Nanobody substitutions against a helix and strand of acylphosphatase

A tyrosine on a helix of acylphosphatase marks one side of the target site. On the other side runs a strand in which isoleucines alternate with charged residues. The binder is a 125-residue nanobody. All structures and binding changes here come from computational prediction, with no laboratory measurement.

Target sequence: MRHFDIQVYGRVQGVGFRFAARKEARKLGLRGWVSNEMDGSVRAAVEGPEDRCYAFIRWCRQGPGYSWVERIEIGEASCRGLGVFSIR

Starting nanobody: QVQLVESGGGLVQAGGSLRLACIASGRTSSIKTVAWFRQAPGKEREFVAAILLITGTTYYGESVKGRFTISRDNAKNTVYLQMNRLKPEDTAVYFCAASEYELKPAGLRGLYEFWGQGTQVTVSS

The predicted pose of the binder on its target:
């Protein structure tokens, strides 16, 4: 079980990113959350098996439909027991 | 679509120095983190050092901190590893790796998408 913090920069707000992220995270069986940030980025936290977390991170790099991902920051931390993946 | 080529490996006596270079080619504009890993016989690849290309921030494995320095030359798409005060335990194949992610911590081996073929560093006692 691993915990990753993800911050996605680019044209990522107002393009359905959070809704698509929740769908993908739940498909992968990941716990956590996704949120729009005041600086225009999207931030997420995921908890689960390493391979599933990496799959979600790679999905974020592609981005949904009308998004354009410029860069992604990935951090790691201790698991916090996050709940069912939700939009915040 | 990104190729990495290492150079600068070789044989050196303990206490000596080597400078490794990692030259990137192809679609390099997407690369955000470049790192060095090393692998001694019978061991898993070990994180050595990394640099975040946007900020210039550097990270080092504990065993090399204070002895190795990672740096970059963006004009040449090249990242260097200056290895000083080499010890026999530094003997390994050294691999350059690159990631499209800004990695914090930088030792997340599975998130490096591109790898060089490696260069041998041998430190004799």
């Amino acid at each position: 079980m691993r915990h990753f913090d993800i911050q996605v920069y680019g044209r990522v707000q107002g393009v359905g990113f959070r809704f698509a992220a929740r769908k993908e995270a739940r498909k992968l069986g990941l716990r956590g959350w996704v949120s729009n940030e005041m600086d225009g980025s999207v931030r997420a936290a995921v908890e689960g098996p390493e391979d599933r977390c990496y799959a979600f991170i790679r999905w974020c790099r592609q981005g949904p439909g009308y998004s354009w991902v410029e860069r992604i920051e990935i951090g790691e931390a201790s698991c916090r027991g996050l709940g069912v993946f939700s939009i915040r | 679509q990104v190729q990495l080529v290492e150079s600068g490996g070789g044989l050196v006596q303990a206490g000596g120095s080597l400078r490794l270079a990692c030259i990137a080619s192809g679609r390099t504009s997407s690369i955000k983190t470049v790192a060095w890993f090393r692998q001694a016989p019978g061991k898993e690849r070990e994180f050595v050092a990394a640099i975040l290309l946007i900020t210039g921030t550097t990270y080092y494995g504990e065993s090399v901190k204070g002895r190795f320095t990672i740096s970059r030359d963006n004009a040449k798409n090249t990242v260097y590893l200056q290895m000083n005060r080499l010890k026999p335990e530094d003997t390994a194949v050294y691999f350059c790796a690159a990631s499209e992610y800004e990695l914090k911590p930088a030792g997340l081996r599975g998130l490096y998408e591109f790898w060089g073929q490696g260069t041998q560093v041998t430190v004799s006692s």

Numbering is sequential along each chain and follows no antibody scheme. The nanobody's CDR3 makes the starting interface: E102 and K104 form backbone hydrogen bonds with the target's I72, I74 and E76, while Y101 and L111 lie against the helix. Every substitution is in the nanobody, and each mutant is built on and compared with the working design, the best so far.

P105->F replaces a CDR3 proline resting on the target's G75 and E76. It is predicted to impair binding severely. The phenylalanine touches only E76, and neighbouring K104 gains contact with the target's E73 but loses its backbone hydrogen bond to E76. A large ring may fit poorly this close to the paired backbones.

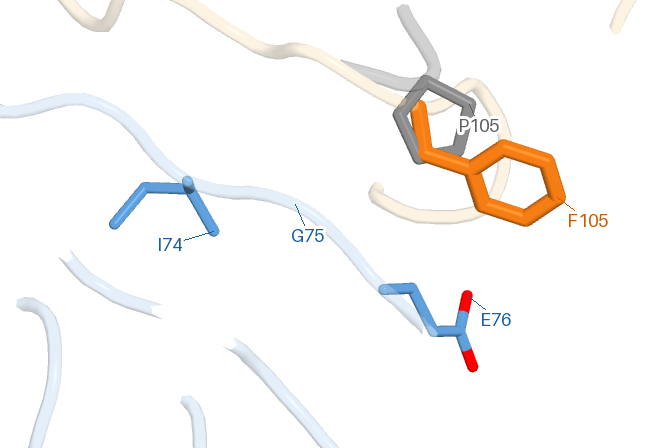
P105->F beside target I74, G75 and E76, with the old side chain gray, the new one orange and target residues blue. The close-ups each come from a single predicted structure, whose polar contacts are dashed; only those that persist from model to model count as bonds in the text.

G110->Y adds a ring where a CDR3 glycine only grazes the target's Y54 and R58. The predicted loss of binding is large. No reliable pose emerges, so crowding against the helix is only a possible explanation.

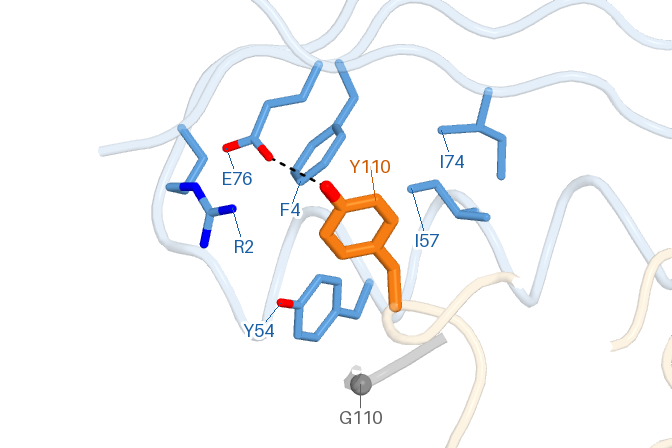
G110->Y with target F4, Y54, I57 and I74.

S30->T/L103->Y changes a CDR1 serine with no consistent target contact and a CDR3 leucine lying on the target's I74. Together they are predicted to impair binding greatly. The complex cannot be modelled with confidence, and this mutant alone does not say which substitution is responsible.

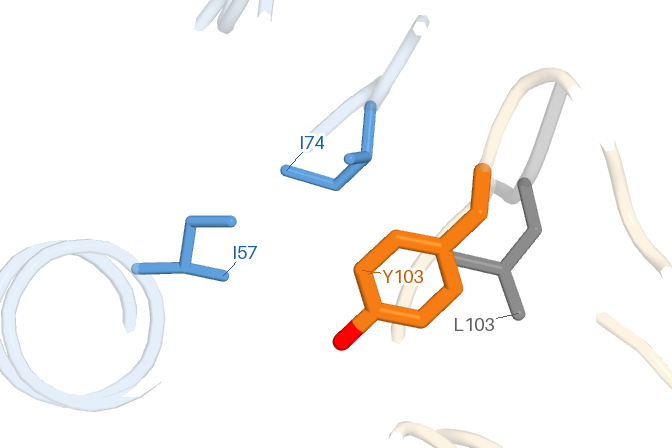
L103->Y laid onto the earlier pose, with target I57 and I74.

Y101->P removes the CDR3 ring that sits against the target's I57, R61, I72 and I74. Predicted binding is much impaired, with no dependable pose. Proline probably cannot cover this patch between helix and strand, and it may also distort the adjoining backbone.

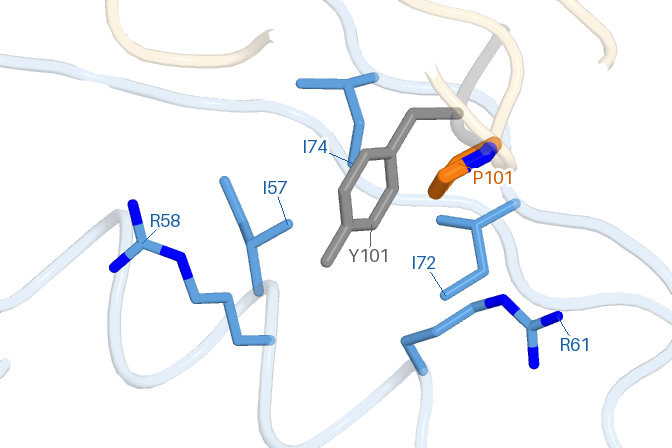
Y101->P laid onto the earlier pose, with target I57, R61, I72 and I74.

Y101->N puts a small amide in place of the same ring. This too is predicted to impair binding severely and leaves the placement uncertain. Asparagine lacks proline's backbone restrictions, so the lost nonpolar surface is a likely common cause.

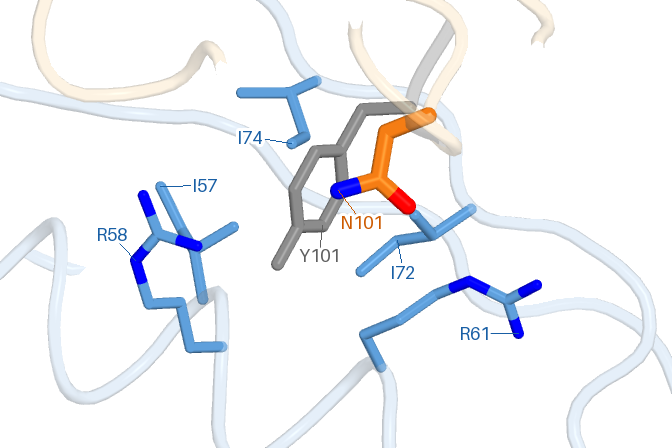
Y101->N with target I57, R61, I72 and I74.

L103->Y now appears alone, replacing the leucine on the target's I74. The model predicts a large impairment and finds no convincing pose. This substitution is therefore enough to account for the earlier double mutant's result. Tyrosine may be too bulky between the nanobody's two strand-pairing residues.

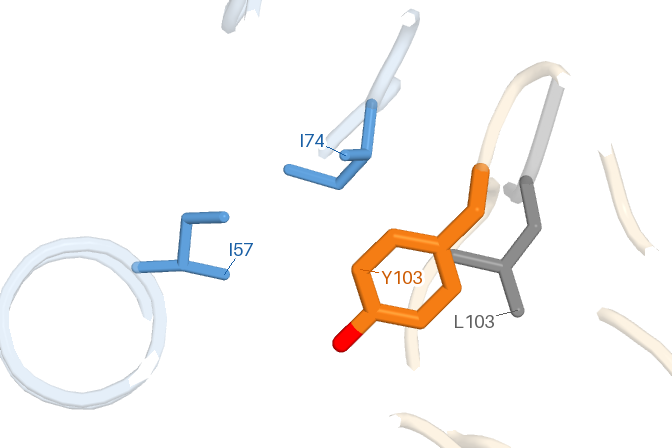
L103->Y laid onto the earlier pose, with target I57 and I74.

I54->R/G110->Q changes a CDR2 isoleucine that brushes the target's R71 and the glycine near the target's Y54 and R58. The pair is predicted to improve binding and becomes the working design. The nanobody's R54 forms a salt bridge with the target's E73 and lies against R71 despite their like charges. Its Q110 rests on the target's Y54 and makes a hydrogen bond involving backbone with R58. Nanobody E102 also gains contact with R71, while K104 gives up its salt bridge to E73. Both longer side chains plausibly help by reaching the target, but their shares cannot be separated here.

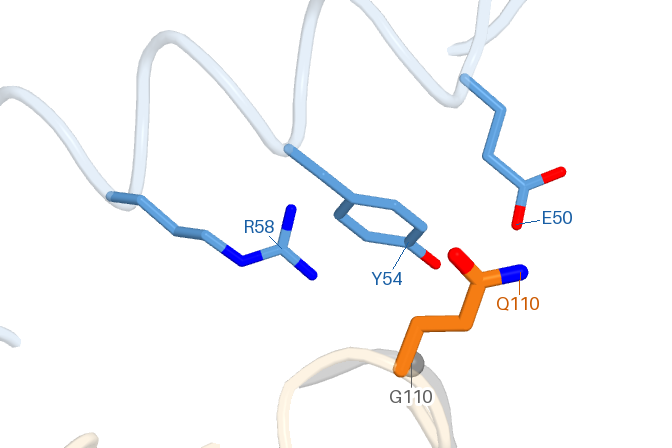
G110->Q with target E50, Y54 and R58.

R54->K/L103->K replaces the new arginine, which contacts the target's R71 and E73, and the leucine on I74. Binding is predicted to be greatly impaired, and no trustworthy pose results. A charge against nonpolar I74 is a reasonable suspect, though lysine may also be a poor stand-in for arginine.

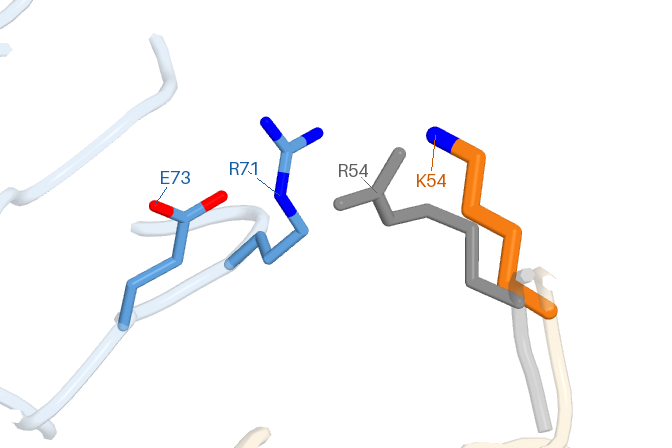
R54->K laid onto the earlier pose, with target R71 and E73.

Y101->L/P105->K exchanges the ring between helix and strand and the proline on the target's E76. It is predicted to impair binding. Leucine keeps the target's I57, R61 and I74 but misses I72, and the lysine forms a salt bridge with E76. Nanobody K104 regains its salt bridge to E73 and loses its backbone bond to E76, while E102 packs less against R71. The added charge pairs apparently do not offset the losses, which cannot be assigned to either substitution alone.

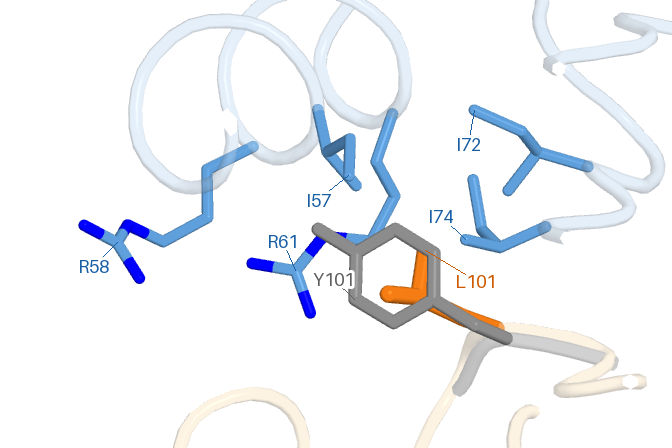
Y101->L with target I57, R61, I72 and I74.

K32->F replaces a CDR1 lysine in marginal contact with the target's E70. The substitution is predicted to improve binding and is carried forward. Phenylalanine lies against the target's R71, while nanobody E102 gives up its packing there. An aromatic face suits arginine's flat, charged end, and removing a positive charge nearby may also help.

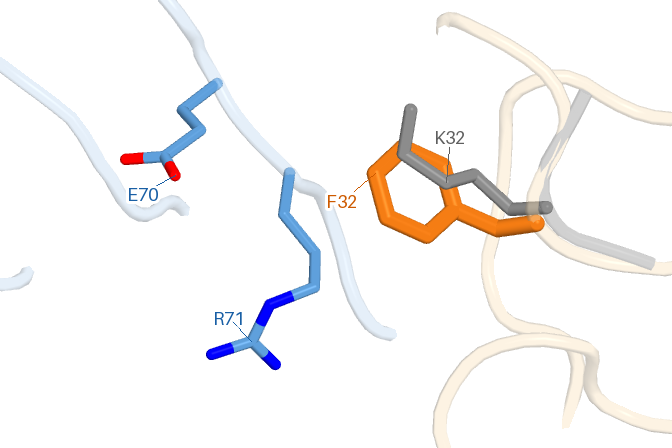
K32->F with target E70 and R71.

L108->I reshapes a CDR3 side chain that touches the target's F4. Predicted binding is essentially unchanged, so leucine stays. Isoleucine contacts the target's Y54 instead, and nanobody Q110 adds a hydrogen bond to that tyrosine, but E102 loses its salt bridge with R71. These changes may roughly cancel.

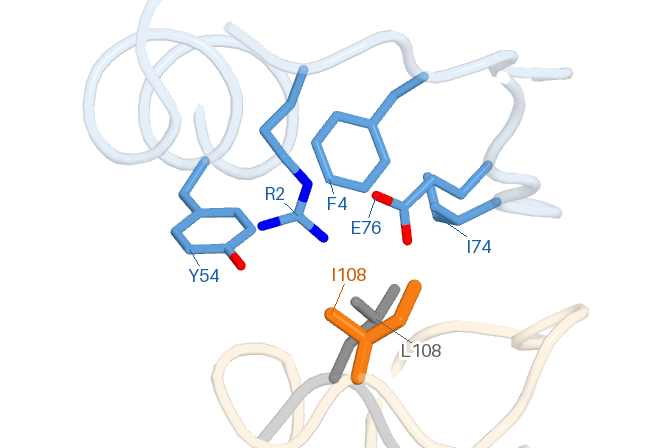
L108->I with target F4, Y54 and I74.

F32->M/Y101->N removes both the ring on the target's R71 and the ring on I57, R61, I72 and I74, whose hydroxyl here bonds to the I57 backbone. The combination is predicted to impair binding heavily. Methionine still touches R71, and asparagine hydrogen-bonds to R61 and touches I72 and I74, but leaves I57. Nanobody E100 gains a backbone bond with R61, while the E102 salt bridge to R71 and the Q110 bond to R58 disappear. Given its earlier result alone, asparagine is the likelier cause.

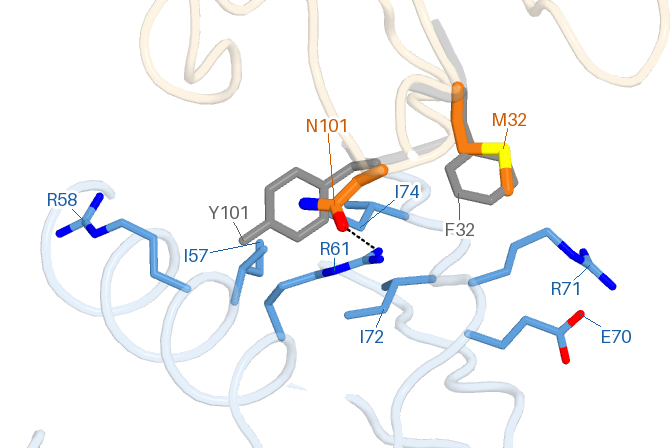
F32->M/Y101->N with target I57, R61, R71, I72 and I74.

Y101->R/L111->Y changes that same tyrosine and a CDR3 leucine lying on the target's Y54 and I57. A large impairment is predicted, without a credible pose. Arginine would bring positive charge beside the target's R61, and the new tyrosine might crowd the helix; either could contribute.

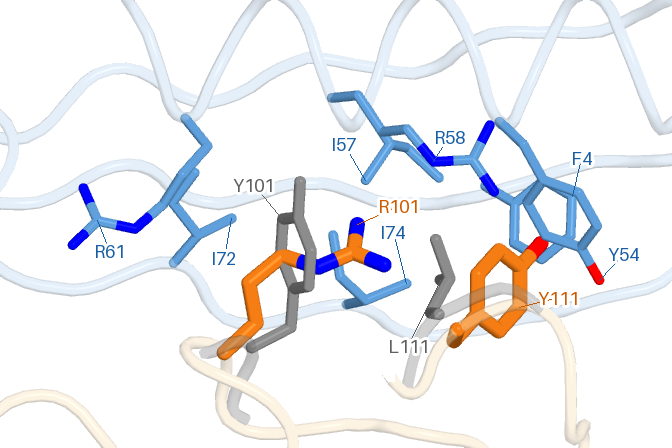
Y101->R/L111->Y laid onto the earlier pose, with target Y54, I57, R61 and I74.

Y101->F deletes only the hydroxyl that bonds to the target's I57 backbone. It is predicted to leave binding about the same, and tyrosine is retained. Phenylalanine keeps the contacts with I57, R61, I72 and I74 and also touches R58, suggesting that the ring matters more than the hydrogen bond.

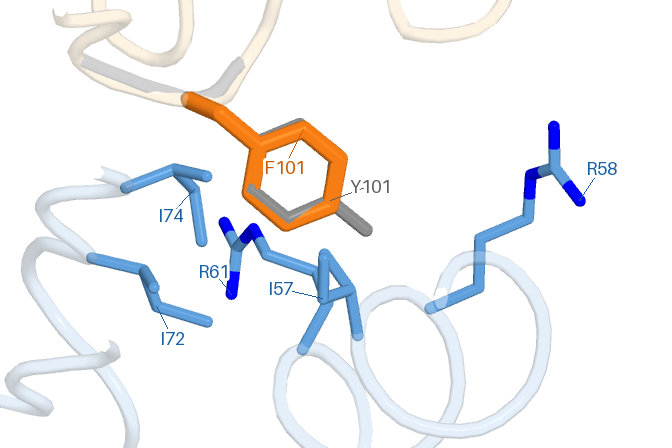
Y101->F with target I57, R58, R61, I72 and I74.

P105->V replaces the proline resting on the target's E76. Valine is predicted to improve binding and enters the working design. It also rests on E76, and nanobody K104 gains packing against E73. The phenylalanine mutant gained that contact too, so contacts alone do not explain the result. A compact, branched residue may suit the extended backbone better than either proline or a large ring.

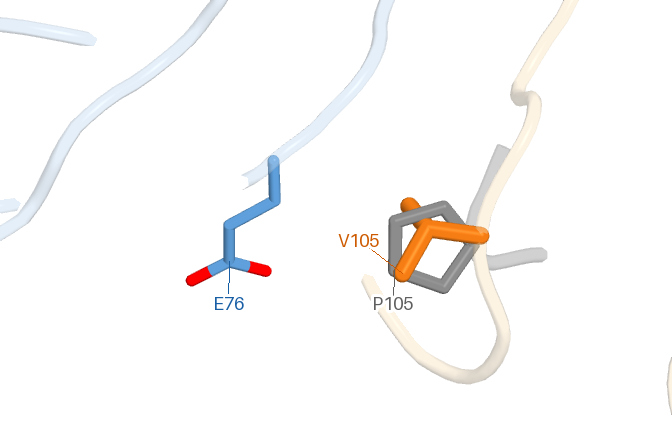
P105->V with target E76.

R54->P removes the nanobody arginine that lies on the target's R71 and pairs with E73. This is predicted to impair binding, and arginine stays. Proline makes no lasting target contact, which supports a contribution from the arginine, although proline could also disturb CDR2.

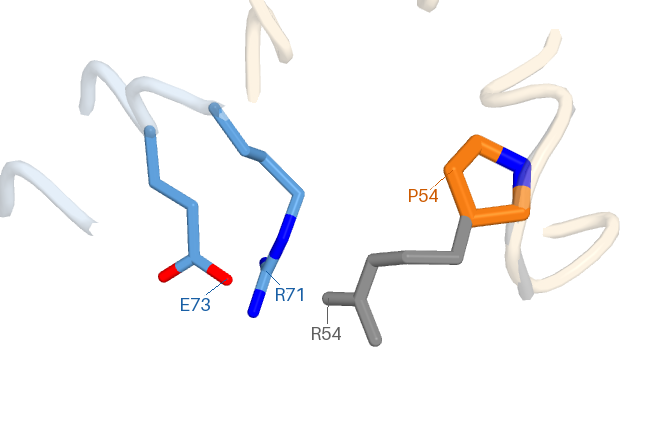
R54->P with target R71 and E73.

F32->Y adds a hydroxyl to the ring on the target's R71. No appreciable change in binding is predicted, so phenylalanine remains. Tyrosine keeps that contact and hydrogen-bonds to the target's E70 backbone, perhaps gaining little over a bond to water.

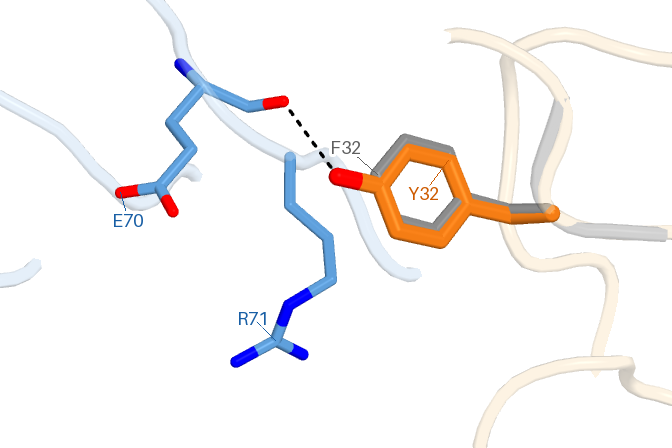
F32->Y with target E70 and R71.

Y101->F returns with V105 present, replacing the tyrosine against the target's I57, R61, I72 and I74. Predicted binding again holds level, and the working design keeps tyrosine. Phenylalanine covers the same residues plus R58, further evidence that the hydroxyl is dispensable.

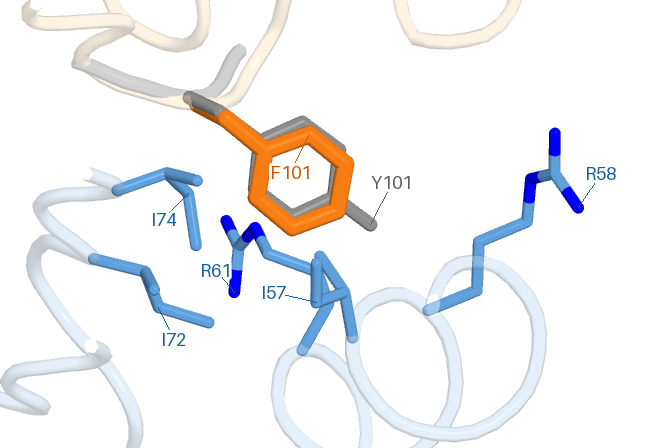
Y101->F with target I57, R58, R61, I72 and I74.

The best design overall carries K32->F/I54->R/P105->V/G110->Q. It has a confidently modelled interface and is predicted to bind far better than the starting nanobody.

Final nanobody: QVQLVESGGGLVQAGGSLRLACIASGRTSSIFTVAWFRQAPGKEREFVAAILLRTGTTYYGESVKGRFTISRDNAKNTVYLQMNRLKPEDTAVYFCAASEYELKVAGLRQLYEFWGQGTQVTVSS

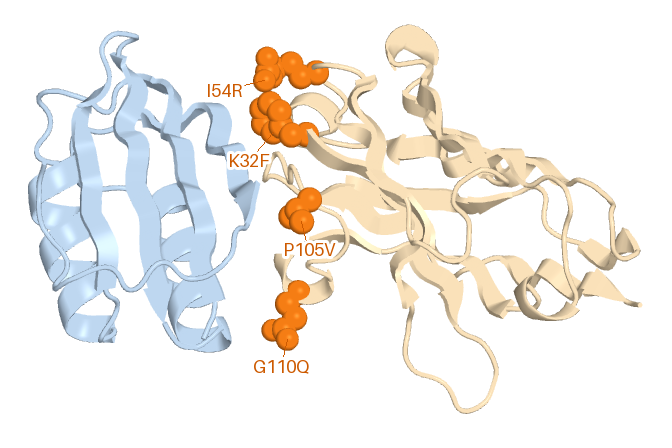
The final complex, with the target pale blue, the nanobody pale orange and side chains that differ from the start as orange spheres.

Against this target, the predictions favor an aromatic ring at nanobody position 101, either tyrosine or phenylalanine, covering the target's I57, R61, I72 and I74. Beside it, nanobody E102 and K104 pair with the target's strand backbone and form salt bridges with R71 and E73, though neither was varied. Leucine at 103 and valine at 105 suit this stretch. Toward the target's Y54, the favored nanobody arrangement is leucine or isoleucine at 108, glutamine at 110 and leucine at 111, with the last two less firmly established. Outside CDR3, the predictions favor an aromatic residue at 32 against the target's R71 and an arginine at 54 reaching E73.

They disfavor proline or asparagine at nanobody position 101, proline at 54, and the large rings tried at 103, 105 and 110. Leucine or arginine at 101, lysine at 54, 103 or 105, methionine at 32 and tyrosine at 111 appear only in combinations predicted to impair binding, so their individual effects remain uncertain. An added hydrogen bond or salt bridge does not by itself ensure better predicted binding, particularly when nonpolar coverage is lost with it.